Designing an antibody against an RTX toxin-activating acyltransferase

A phenylalanine on a loop of the target sat between the two antibody chains, touched by both. It belonged to an RTX toxin-activating lysine-acyltransferase from Pseudomonadota, and the binder was an antibody Fv. Every structure and every conclusion about binding here came from computational prediction, not measurement.

The target sequence was: MTANDFYTPESGILTRMSRAKRDQLIGEIVGLMLGSEMYRRYFINDIGAVFLPPIHLNQFRIYRQGERPVGLVTWAWLTEETERKYVAGKYNLRPEDWNAGDLGWIIDFMAPFGHAAKIVHDLKHNIFSDKIGKAIRMTPEGRVRGIWKLHGVNRINEARGMCMDDLRAGLQV

The starting design was: VH: QVQLQESGPGLVKPSETLSLTCAVSGHSDPRYYLDGWIRQPPGRGLEWIGSISFSGSTATNPSLKSRATISVDTSKNQFSLKLNSVTAADTAVYYCARIFISTRSIAYWGQGTLVTVSS VL: DIQLTQSPSFLSASVGDRVTIICRASQGISSYLAWYQQKPGKAPKLLIYAASKLHSGVPSRFSGSGSGTEFTLTISSLQPEDFATYYCQQTLSFPFTFGQGTKVEIK

Folding the sequences together gives this model.
């Protein structure tokens, strides 16, 4: 299997996405959700709350093999206050939270066909290259397992000085 | 460890409204759960009352004929049940619950609170 | 509404026995079934989800099987702490419904 068409994002700002193109994207996201134990039983209304804010902000990437969607990632730039709430696990991000600060968080990550490593590579090189990204790790059914840290390629040396206990301090509230 | 605790009056008069609140503590991501209510009449089986998703999508048992309203207070990490026009048939232990969206199984239960409907 | 019927409604067994409880659905529900244990005066606890998957922290003597319309909860070697009432729940569609329960007493 050759993944030669593994995501080449269109240039341009999301605010110019046509309704037809947005609706096509929503359909592709639903296709990915059907392959995911975590997401396949979401309500239709939840799709809007989860995916429309990052889509409208162009804070997402969809990955395709040929015409087939194989992965999706969304991310947010949180304030310190919102990060604290999000890490505590009692807070649902509002649309205004997604681009309010400078703390990078991967929010949703779907790779139901085995493309996770390639997607992480893209994040490190192209989205978080100068940054440290974080994600809450979940079991497939929705139980929190901890925080995962992603160091962009230009931040690898700084990662060597950090320990997981420093990163986990926000989870112990 | 997610913990749930019900609160509310244990005695309600017929025709009045039963009102319960559930406080949620511990780490859980609300995007992966429904918040719901289950009841159990004394010595009997379990009945699902309804649930609400993190985005406000609600479902209630049609057997309750729209008497049940489930709501979320996002500022207090609480969710609530109101059951209108109660009768003696509504006497039960009421459990609040967190339900995995992915499996629809009930991951966490409160300890339960007995609500008696009596004049 | 999807009706669930458990059998037996009541059983008495000795420590070490193999116990089998059956849940039957009024229509096909694939593997969308959960099992709960409830001890007197306590809230139910999840044992099995998706018909056969063991919930975290549940002893391995509990197992579930089945699909479609017939499902089984098995306790391979009954222990004194397994005295309880057991409920199945269909997880396919609203309204979620439960079986009437199976009370297990230990002699």
């Amino acid at each position: 299997m050759t993944a030669n068409d593994f995501y080449t994002p269109e240039s341009g700002i999301l605010t110019r996405m046509s309704r037809a193109k947005r609706d096509q994207l929503i359909g592709e996201i639903v296709g990915l959700m059907l392959g995911s134990e975590m997401y396949r039983r979401y309500f239709i209304n939840d799709i809007g709350a989860v995916f429309l804010p990052p889509i409208h902000l162009n804070q997402f990437r969809i990955y395709r093999q040929g015409e087939r969607p194989v992965g999706l990632v969304t991310w947010a730039w949180l304030t310190e206050e919102t990060e604290r709430k999000y890490v505590a696990g009692k807070y649902n991000l509002r649309p205004e939270d997604w681009n309010a600060g400078d703390l990078g968080w991967i929010i949703d990550f779907m790779a139901p066909f085995g493309h996770a490593a390639k997607i992480v590579h893209d994040l490190k090189h192209n989205i978080f290259s100068d940054k440290i990204g974080k994600a809450i790790r979940m079991t497939p059914e929705g139980r929190v397992r901890g925080i995962w840290k992603l160091h962009g390629v230009n931040r690898i040396n700084e990662a060597r000085g950090m320990c997981m206990d420093d990163l986990r301090a926000g989870l112990q509230v | 460890q997610v913990q749930l605790q019900e609160s509310g009056p244990g005695l309600v008069k017929p025709s009045e409204t039963l009102s319960l609140t559930c406080a949620v503590s511990g780490h859980s991501d609300p995007r992966y759960y429904l918040d719901g209510w289950i009841r159990q009449p004394p010595g009997r089986g379990l009945e699902w009352i309804g649930s609400i998703s993190f985005s406000g999508s609600t479902a209630t048992n049609p057997s309750l004929k729209s008497r049940a309203t489930i709501s979320v207070d996002t500022s207090k990490n609480q969710f609530s049940l109101k059951l209108n026009s109660v009768t003696a048939a509504d006497t039960a232990v009421y459990y609040c619950a967190r339900i995995f969206i992915s499996t629809r199984s009930i991951a966490y239960w409160g300890q339960g609170t007995l609500v008696t409907v009596s004049s | 509404d999807i009706q669930l019927t458990q059998s037996p409604s009541f059983l008495s067994a000795s420590v070490g026995d193999r116990v089998t409880i059956i849940c039957r659905a009024s229509q096909g529900i694939s593997s969308y079934l959960a099992w709960y244990q409830q001890k007197p005066g306590k809230a139910p606890k999840l044992l099995i989800y998706a018909a056969s998957k063991l919930h975290s922290g549940v002893p391995s003597r509990f197992s579930g099987s089945g699909s479609g319309t017939e499902f089984t909860l098995t306790i391979s070697s009954l222990q004194p702490e397994d005295f309880a009432t057991y409920y199945c729940q269909q997880t396919l569609s609203f309204p979620f419904t439960f079986g009437q329960g199976t009370k297990v007493e230990i002699k």

Binder residues carry the prefix H: or L: for the heavy or light chain, numbered sequentially along each; target residues have no prefix.

That phenylalanine was F43, and CDR-H2 reached past it to N45 and D46. CDR-H1 lay against M38 and M138, with H:R31 forming a salt bridge to D108, while CDR-H3 touched E141 and shared R41 with the light chain. Each variant was built on the current lead and compared with it, beginning with the starting design.

Variant 1. With H:F100P/H:S102G/H:Y108A, engagement with the target likely faded. In CDR-H3, H:F100 had covered E141, G142 and R143, whereas proline reached only E141. Glycine gave up the serine's hydrogen bond to the E141 backbone, and alanine lost a faint contact with R143. Together, the smaller side chains probably left this loop of the target too thinly covered.

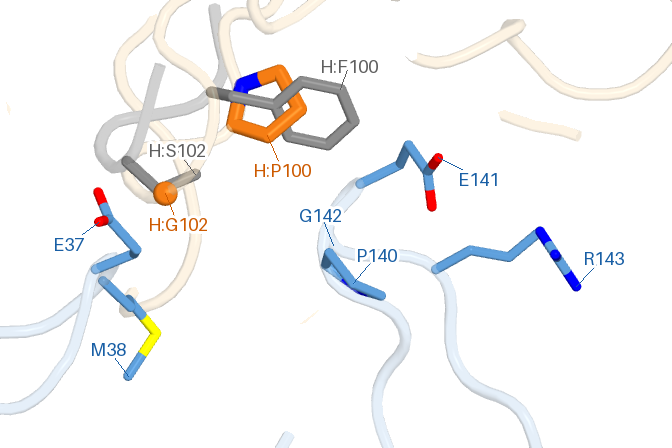
H:S102G and H:F100P are shown near E37, M38 and P140 to R143, with old side chains gray, new ones orange and target residues blue. Only one of the repeated predictions is pictured each time, with dashes for its possible hydrogen bonds; some don't hold up in repeat predictions, and the text doesn't count them.

Variant 2. Following H:S102E/L:Y49R/L:T91W, the modelled complex showed impaired binding. The glutamate lost the serine's bond to E141 and settled beside E37, where like charges may have repelled. The framework arginine found no steady partner, and the tryptophan in CDR-L3 only grazed R41, which had been hydrogen-bonded to the backbone of L:T91.

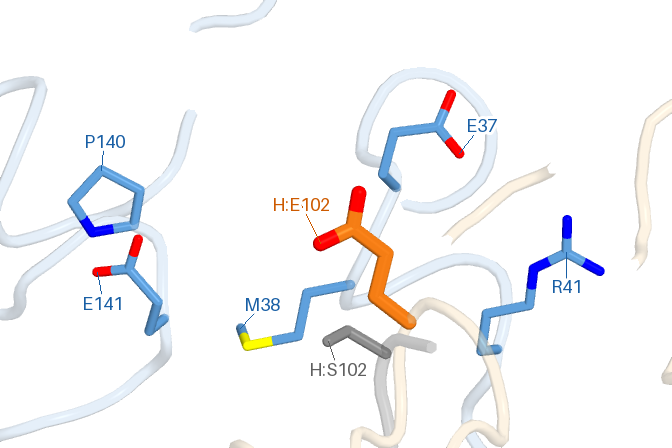
H:S102E is shown with E37, M38, R41, P140 and E141.

Variant 3. Once H:Y32L/H:I101P was made, the binder was predicted to grip far more loosely than the current lead. H:Y32 had rested on M38, M138 and G142, and H:I101 on Y42. No reliable pose emerged, so the new contacts were unknown. Removing a flat ring from CDR-H1 or constraining the CDR-H3 backbone with proline could each have been responsible.

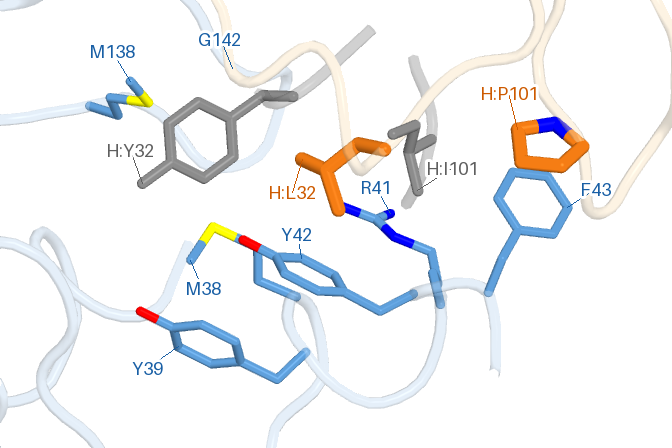
H:Y32L and H:I101P are shown with M38, Y39, R41 to F43, M138 and G142.

Variant 4. With H:Y32H/H:T103I/L:Y32F, predicted binding held steady, and the current lead stayed. Histidine kept both methionine contacts, added Y39 and hydrogen-bonded to Y42. Isoleucine leaned on E141, which threonine had only brushed, while L:F32 lay against R41 as the tyrosine had. Both rings apparently could stand in for tyrosine here.

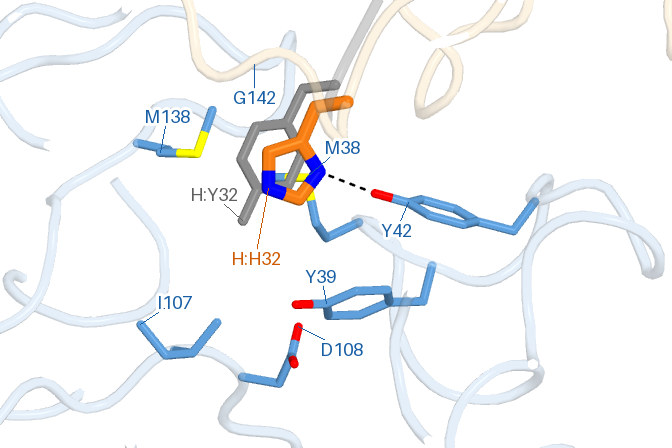
H:Y32H is shown with M38, Y39, Y42, I107, D108, M138 and G142.

Variant 5. With H:H27M/L:T91V, engagement likely faded sharply. Methionine in CDR-H1 retained the histidine's contacts with V87, A88 and V144, but could not donate its hydrogen bond to the V87 backbone. Valine lost touch with R41, and bonds from H:S57 to N45 and from H:S102 to E141 also disappeared. These scattered polar losses may have added up, though none clearly explained so large a drop.

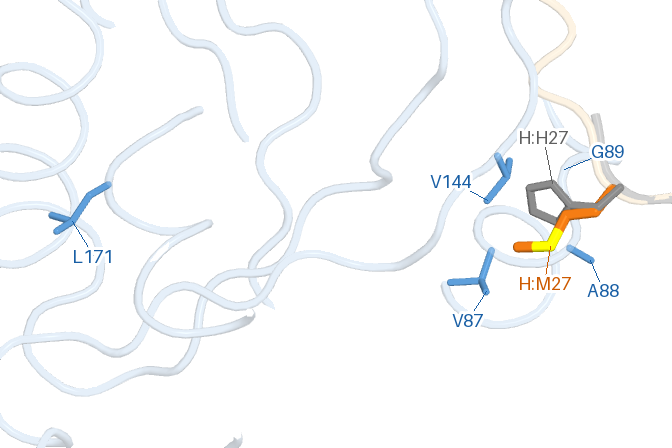
H:H27M is shown with V87, A88, G89, V144 and L171.

Variant 6. Following H:R31S/H:S55T/L:L92Y, the complex was computed to show severely impaired binding, and its pose was too uncertain to interpret. H:R31 had paired with D108 and bonded to the I107 backbone, H:S55 had bonded to N45 and D46, and the L:L92 backbone had held R41. Serine is short and uncharged, so loss of the salt bridge was a plausible cause, though not an isolated one.

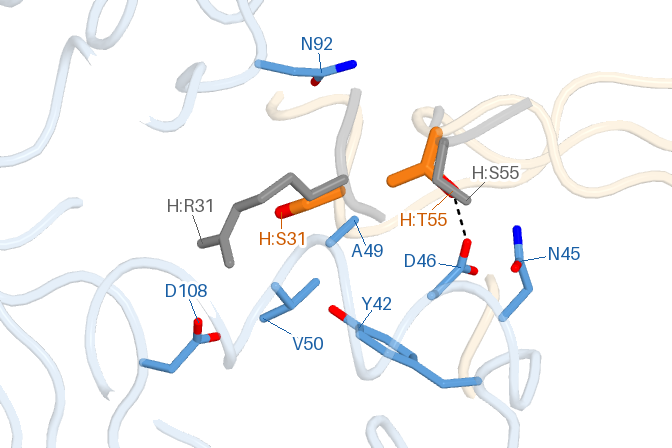
H:R31S and H:S55T are shown with Y42, N45, D46, A49, V50, N92 and D108.

Variant 7. Once H:P30N/H:S55F/H:R104F was made, the binder was expected to grip more tightly, and this variant became the current lead. H:F55 traded the serine's hydrogen bonds for packing against D46, V50 and N92. H:F104 kept contact with R41 without placing a second positive charge beside it. H:N30 left the proline's partner, Y91, and only skimmed G89 and V144, while H:Y32 gained I136 and V144. Broader nonpolar contact and relief of repulsion may both have helped.

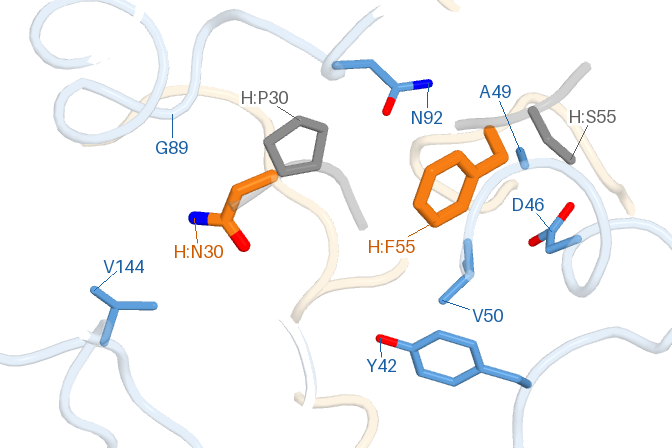
H:S55F and H:P30N are shown with Y42, D46, A49, V50, G89, N92 and V144.

Variant 8. With H:Y32W/H:F55T, predicted binding weakened greatly. Tryptophan kept the two methionines but exchanged I136 and V144 for Y39 and Y42. Threonine hydrogen-bonded to D46 and surrendered V50 and N92, and H:Y33 lost a bond to the V144 backbone. Reduced packing in two places may have contributed, but neither mutation could be blamed alone.

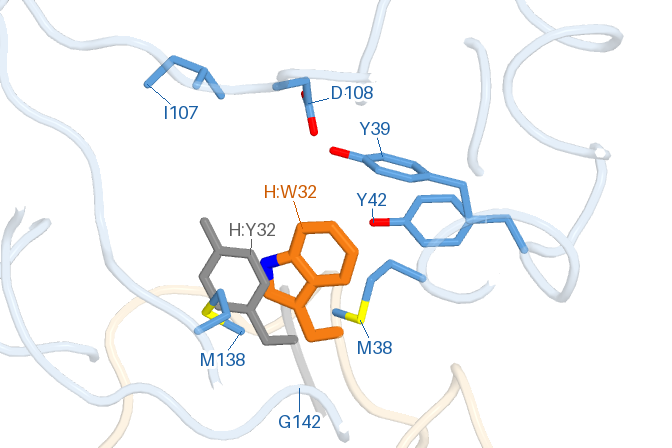
H:Y32W is shown with M38, Y39, Y42, I107, D108, M138 and G142.

Variant 9. With H:Y32P/H:F100L, engagement likely faded steeply. Proline touched M38 and Y42 but abandoned I136, M138 and V144, and leucine kept none of the phenylalanine's hold on E141 to R143. The pose shifted and the H:R31 salt bridge to D108 broke. New backbone hydrogen bonds from CDR-H1 apparently could not make up for these losses.

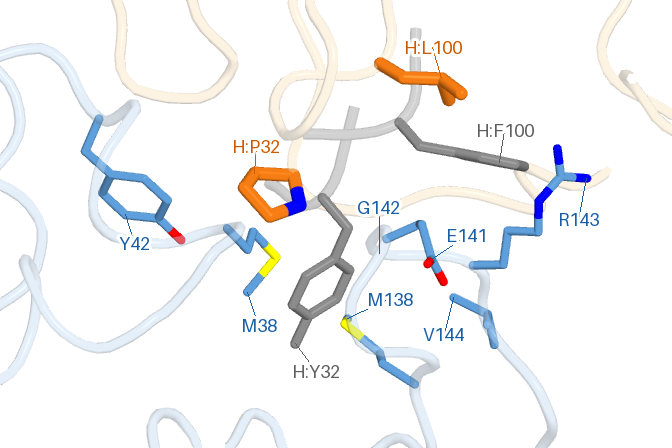
H:Y32P and H:F100L are shown with M38, Y42, M138 and E141 to V144.

Variant 10. Following H:S28F/H:Y33L/L:Y49W, the modelled complex showed impaired binding. H:F28 gave up the serine's bond to the A88 backbone and spread over A88, G89, I136 and V144, while H:Y32 lost the last two of these. H:L33 lost the tyrosine's bond to V144, and L:W49 lay on E141 as its predecessor had. The new phenylalanine seemed largely to take over existing contacts while hydrogen bonds were lost.

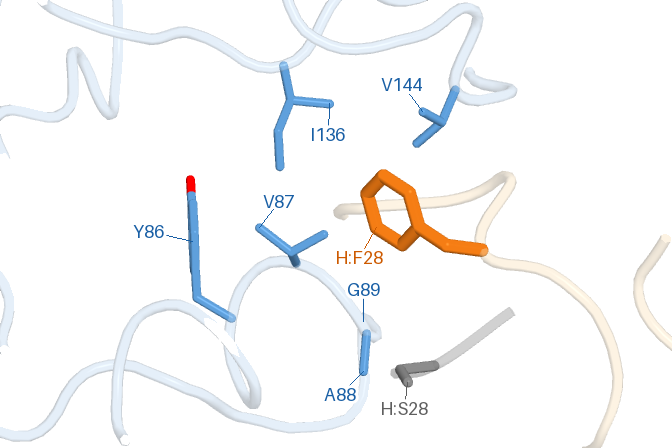
H:S28F is shown with Y86 to G89, I136 and V144, the old binder laid onto the new pose.

Variant 11. Once H:D29I/H:Y32W/H:F55S was made, the binder was predicted to grip about as tightly as the current lead, which was kept. Aspartate had only grazed G89 and K90, whereas the H:I29 backbone bonded to N92. Tryptophan held just the two methionines, serine replaced the ring's packing with a bond to D46, and H:R31 gained contact with V50. The resemblance to variant 8 showed that tryptophan at H:32 and a small polar residue at H:55 could be tolerated, perhaps through compensation from H:I29.

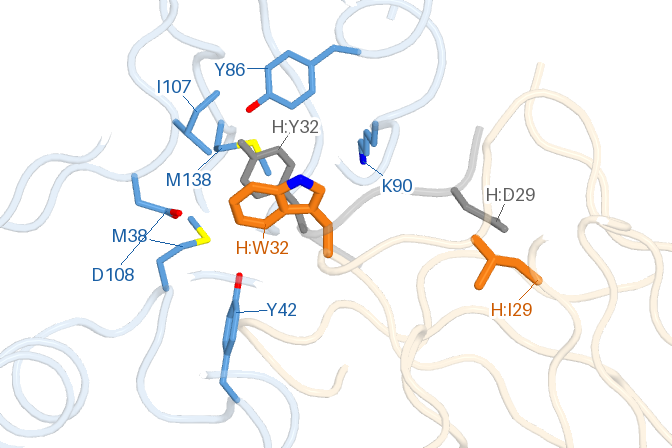
H:Y32W and H:D29I are shown with M38, Y42, Y86, K90, I107, D108 and M138.

Variant 12. With H:Y32F/H:A107F, predicted binding improved, and both mutations were carried forward. H:F32 lay among M38, Y39, Y42 and M138, leaving I136 and V144. In CDR-H3, H:F107 reached E141, where alanine had made no steady contact, and H:D29 now touched M138. A ring without a hydroxyl may have suited the methionines, and H:F107 added surface, but their shares could not be separated.

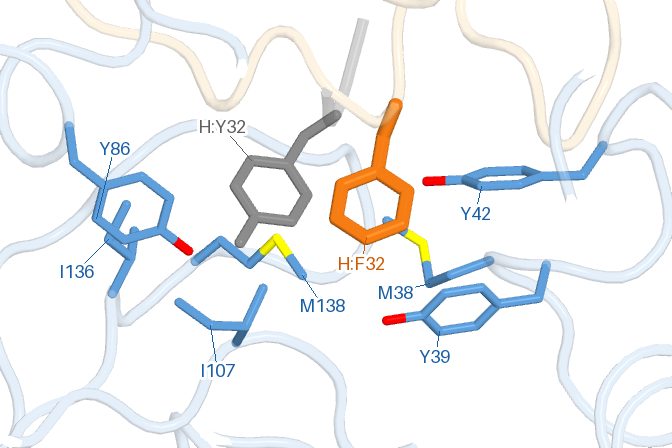
H:Y32F is shown with M38, Y39, Y42, Y86, I107, I136 and M138.

Variant 13. With H:D29Y/H:A59L, engagement likely intensified, giving a new current lead. Where aspartate had touched only M138, tyrosine covered Y86, I136, M138 and V144 and hydrogen-bonded to Y86. In CDR-H2, leucine reached F43, which alanine had not, and H:I101 joined it there. Both mutations plausibly worked by burying hydrophobic target surface, despite H:N30 losing its hold on G89.

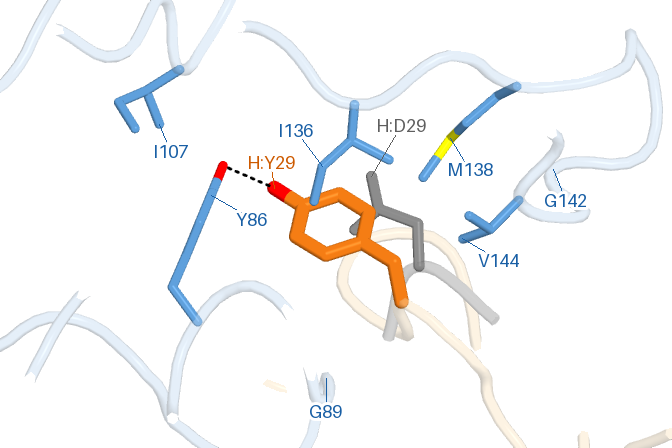
H:D29Y is shown with Y86, G89, I107, I136, M138, G142 and V144.

Variant 14. Following H:S57V/H:L59I, the complex was computed to show greatly impaired binding. Both new side chains still touched F43, but valine could not make the serine's hydrogen bonds to N45 and D46, and H:I101 slipped off F43. Leaving those polar groups without their partner probably cost binding, although isoleucine's different branching may also have mattered.

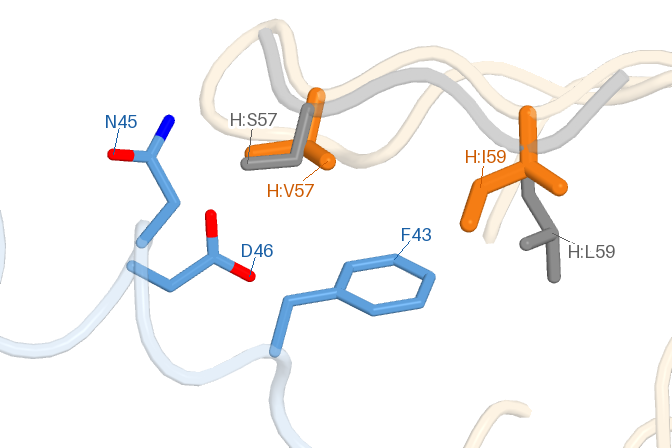
H:S57V and H:L59I are shown with F43, N45 and D46.

Variant 15. Once H:S28R/H:Y33P was made, the binder was expected to grip much more loosely than the current lead. Arginine bonded to the backbone of G89, which serine had only brushed. Proline lost the tyrosine's contact with G142 and its bond, by now to the E141 backbone, and H:S102 lost a bond to E37. Proline may also have strained CDR-H1.

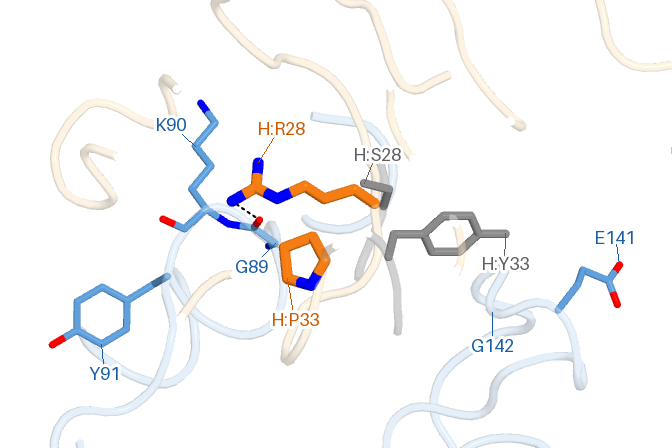
H:S28R and H:Y33P are shown with G89, K90, Y91, E141 and G142.

The best design was therefore variant 13, carrying H:D29Y/H:P30N/H:Y32F/H:S55F/H:A59L/H:R104F/H:A107F with the light chain unchanged. It was predicted to bind far better than the start, with a confidently modelled interface.

Its sequence was: VH: QVQLQESGPGLVKPSETLSLTCAVSGHSYNRFYLDGWIRQPPGRGLEWIGSISFFGSTLTNPSLKSRATISVDTSKNQFSLKLNSVTAADTAVYYCARIFISTFSIFYWGQGTLVTVSS VL: DIQLTQSPSFLSASVGDRVTIICRASQGISSYLAWYQQKPGKAPKLLIYAASKLHSGVPSRFSGSGSGTEFTLTISSLQPEDFATYYCQQTLSFPFTFGQGTKVEIK

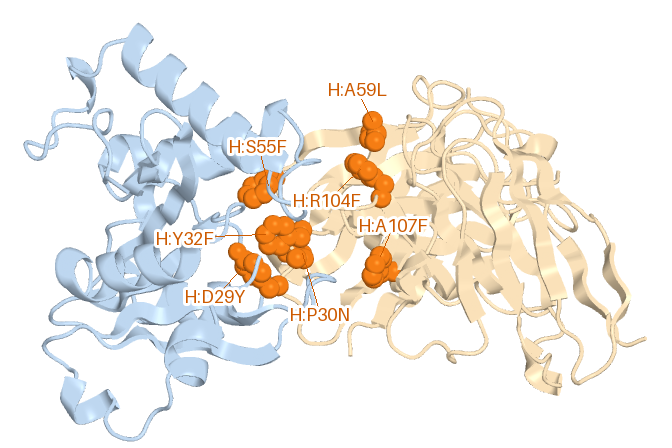
The whole final complex is shown with the target pale blue, the binder pale orange and side chains that differ from the start as orange spheres.

What did this target want? Mutations always came in groups, so each preference remained an inference. The predictions favored aromatic coverage: tyrosine at H:29 against Y86, I136 and V144, and a ring at H:32, phenylalanine in the best design, against M38 and M138. They also favored phenylalanines at H:55 near V50, at H:104 beside R41, and at H:100 and H:107 on E141, with leucine at H:59 and isoleucine at H:101 on F43.

Around that packing, they favored keeping polar partners: H:R31 for D108, H:S53 and H:S57 for the N45 and D46 patch, H:Y33 for the E141 loop, and the backbones of L:T91 and L:L92 for R41. They argued against like charges beside E37 or R41, against replacing H:S57 with a nonpolar residue, and against proline at H:32, H:33, H:100 or H:101.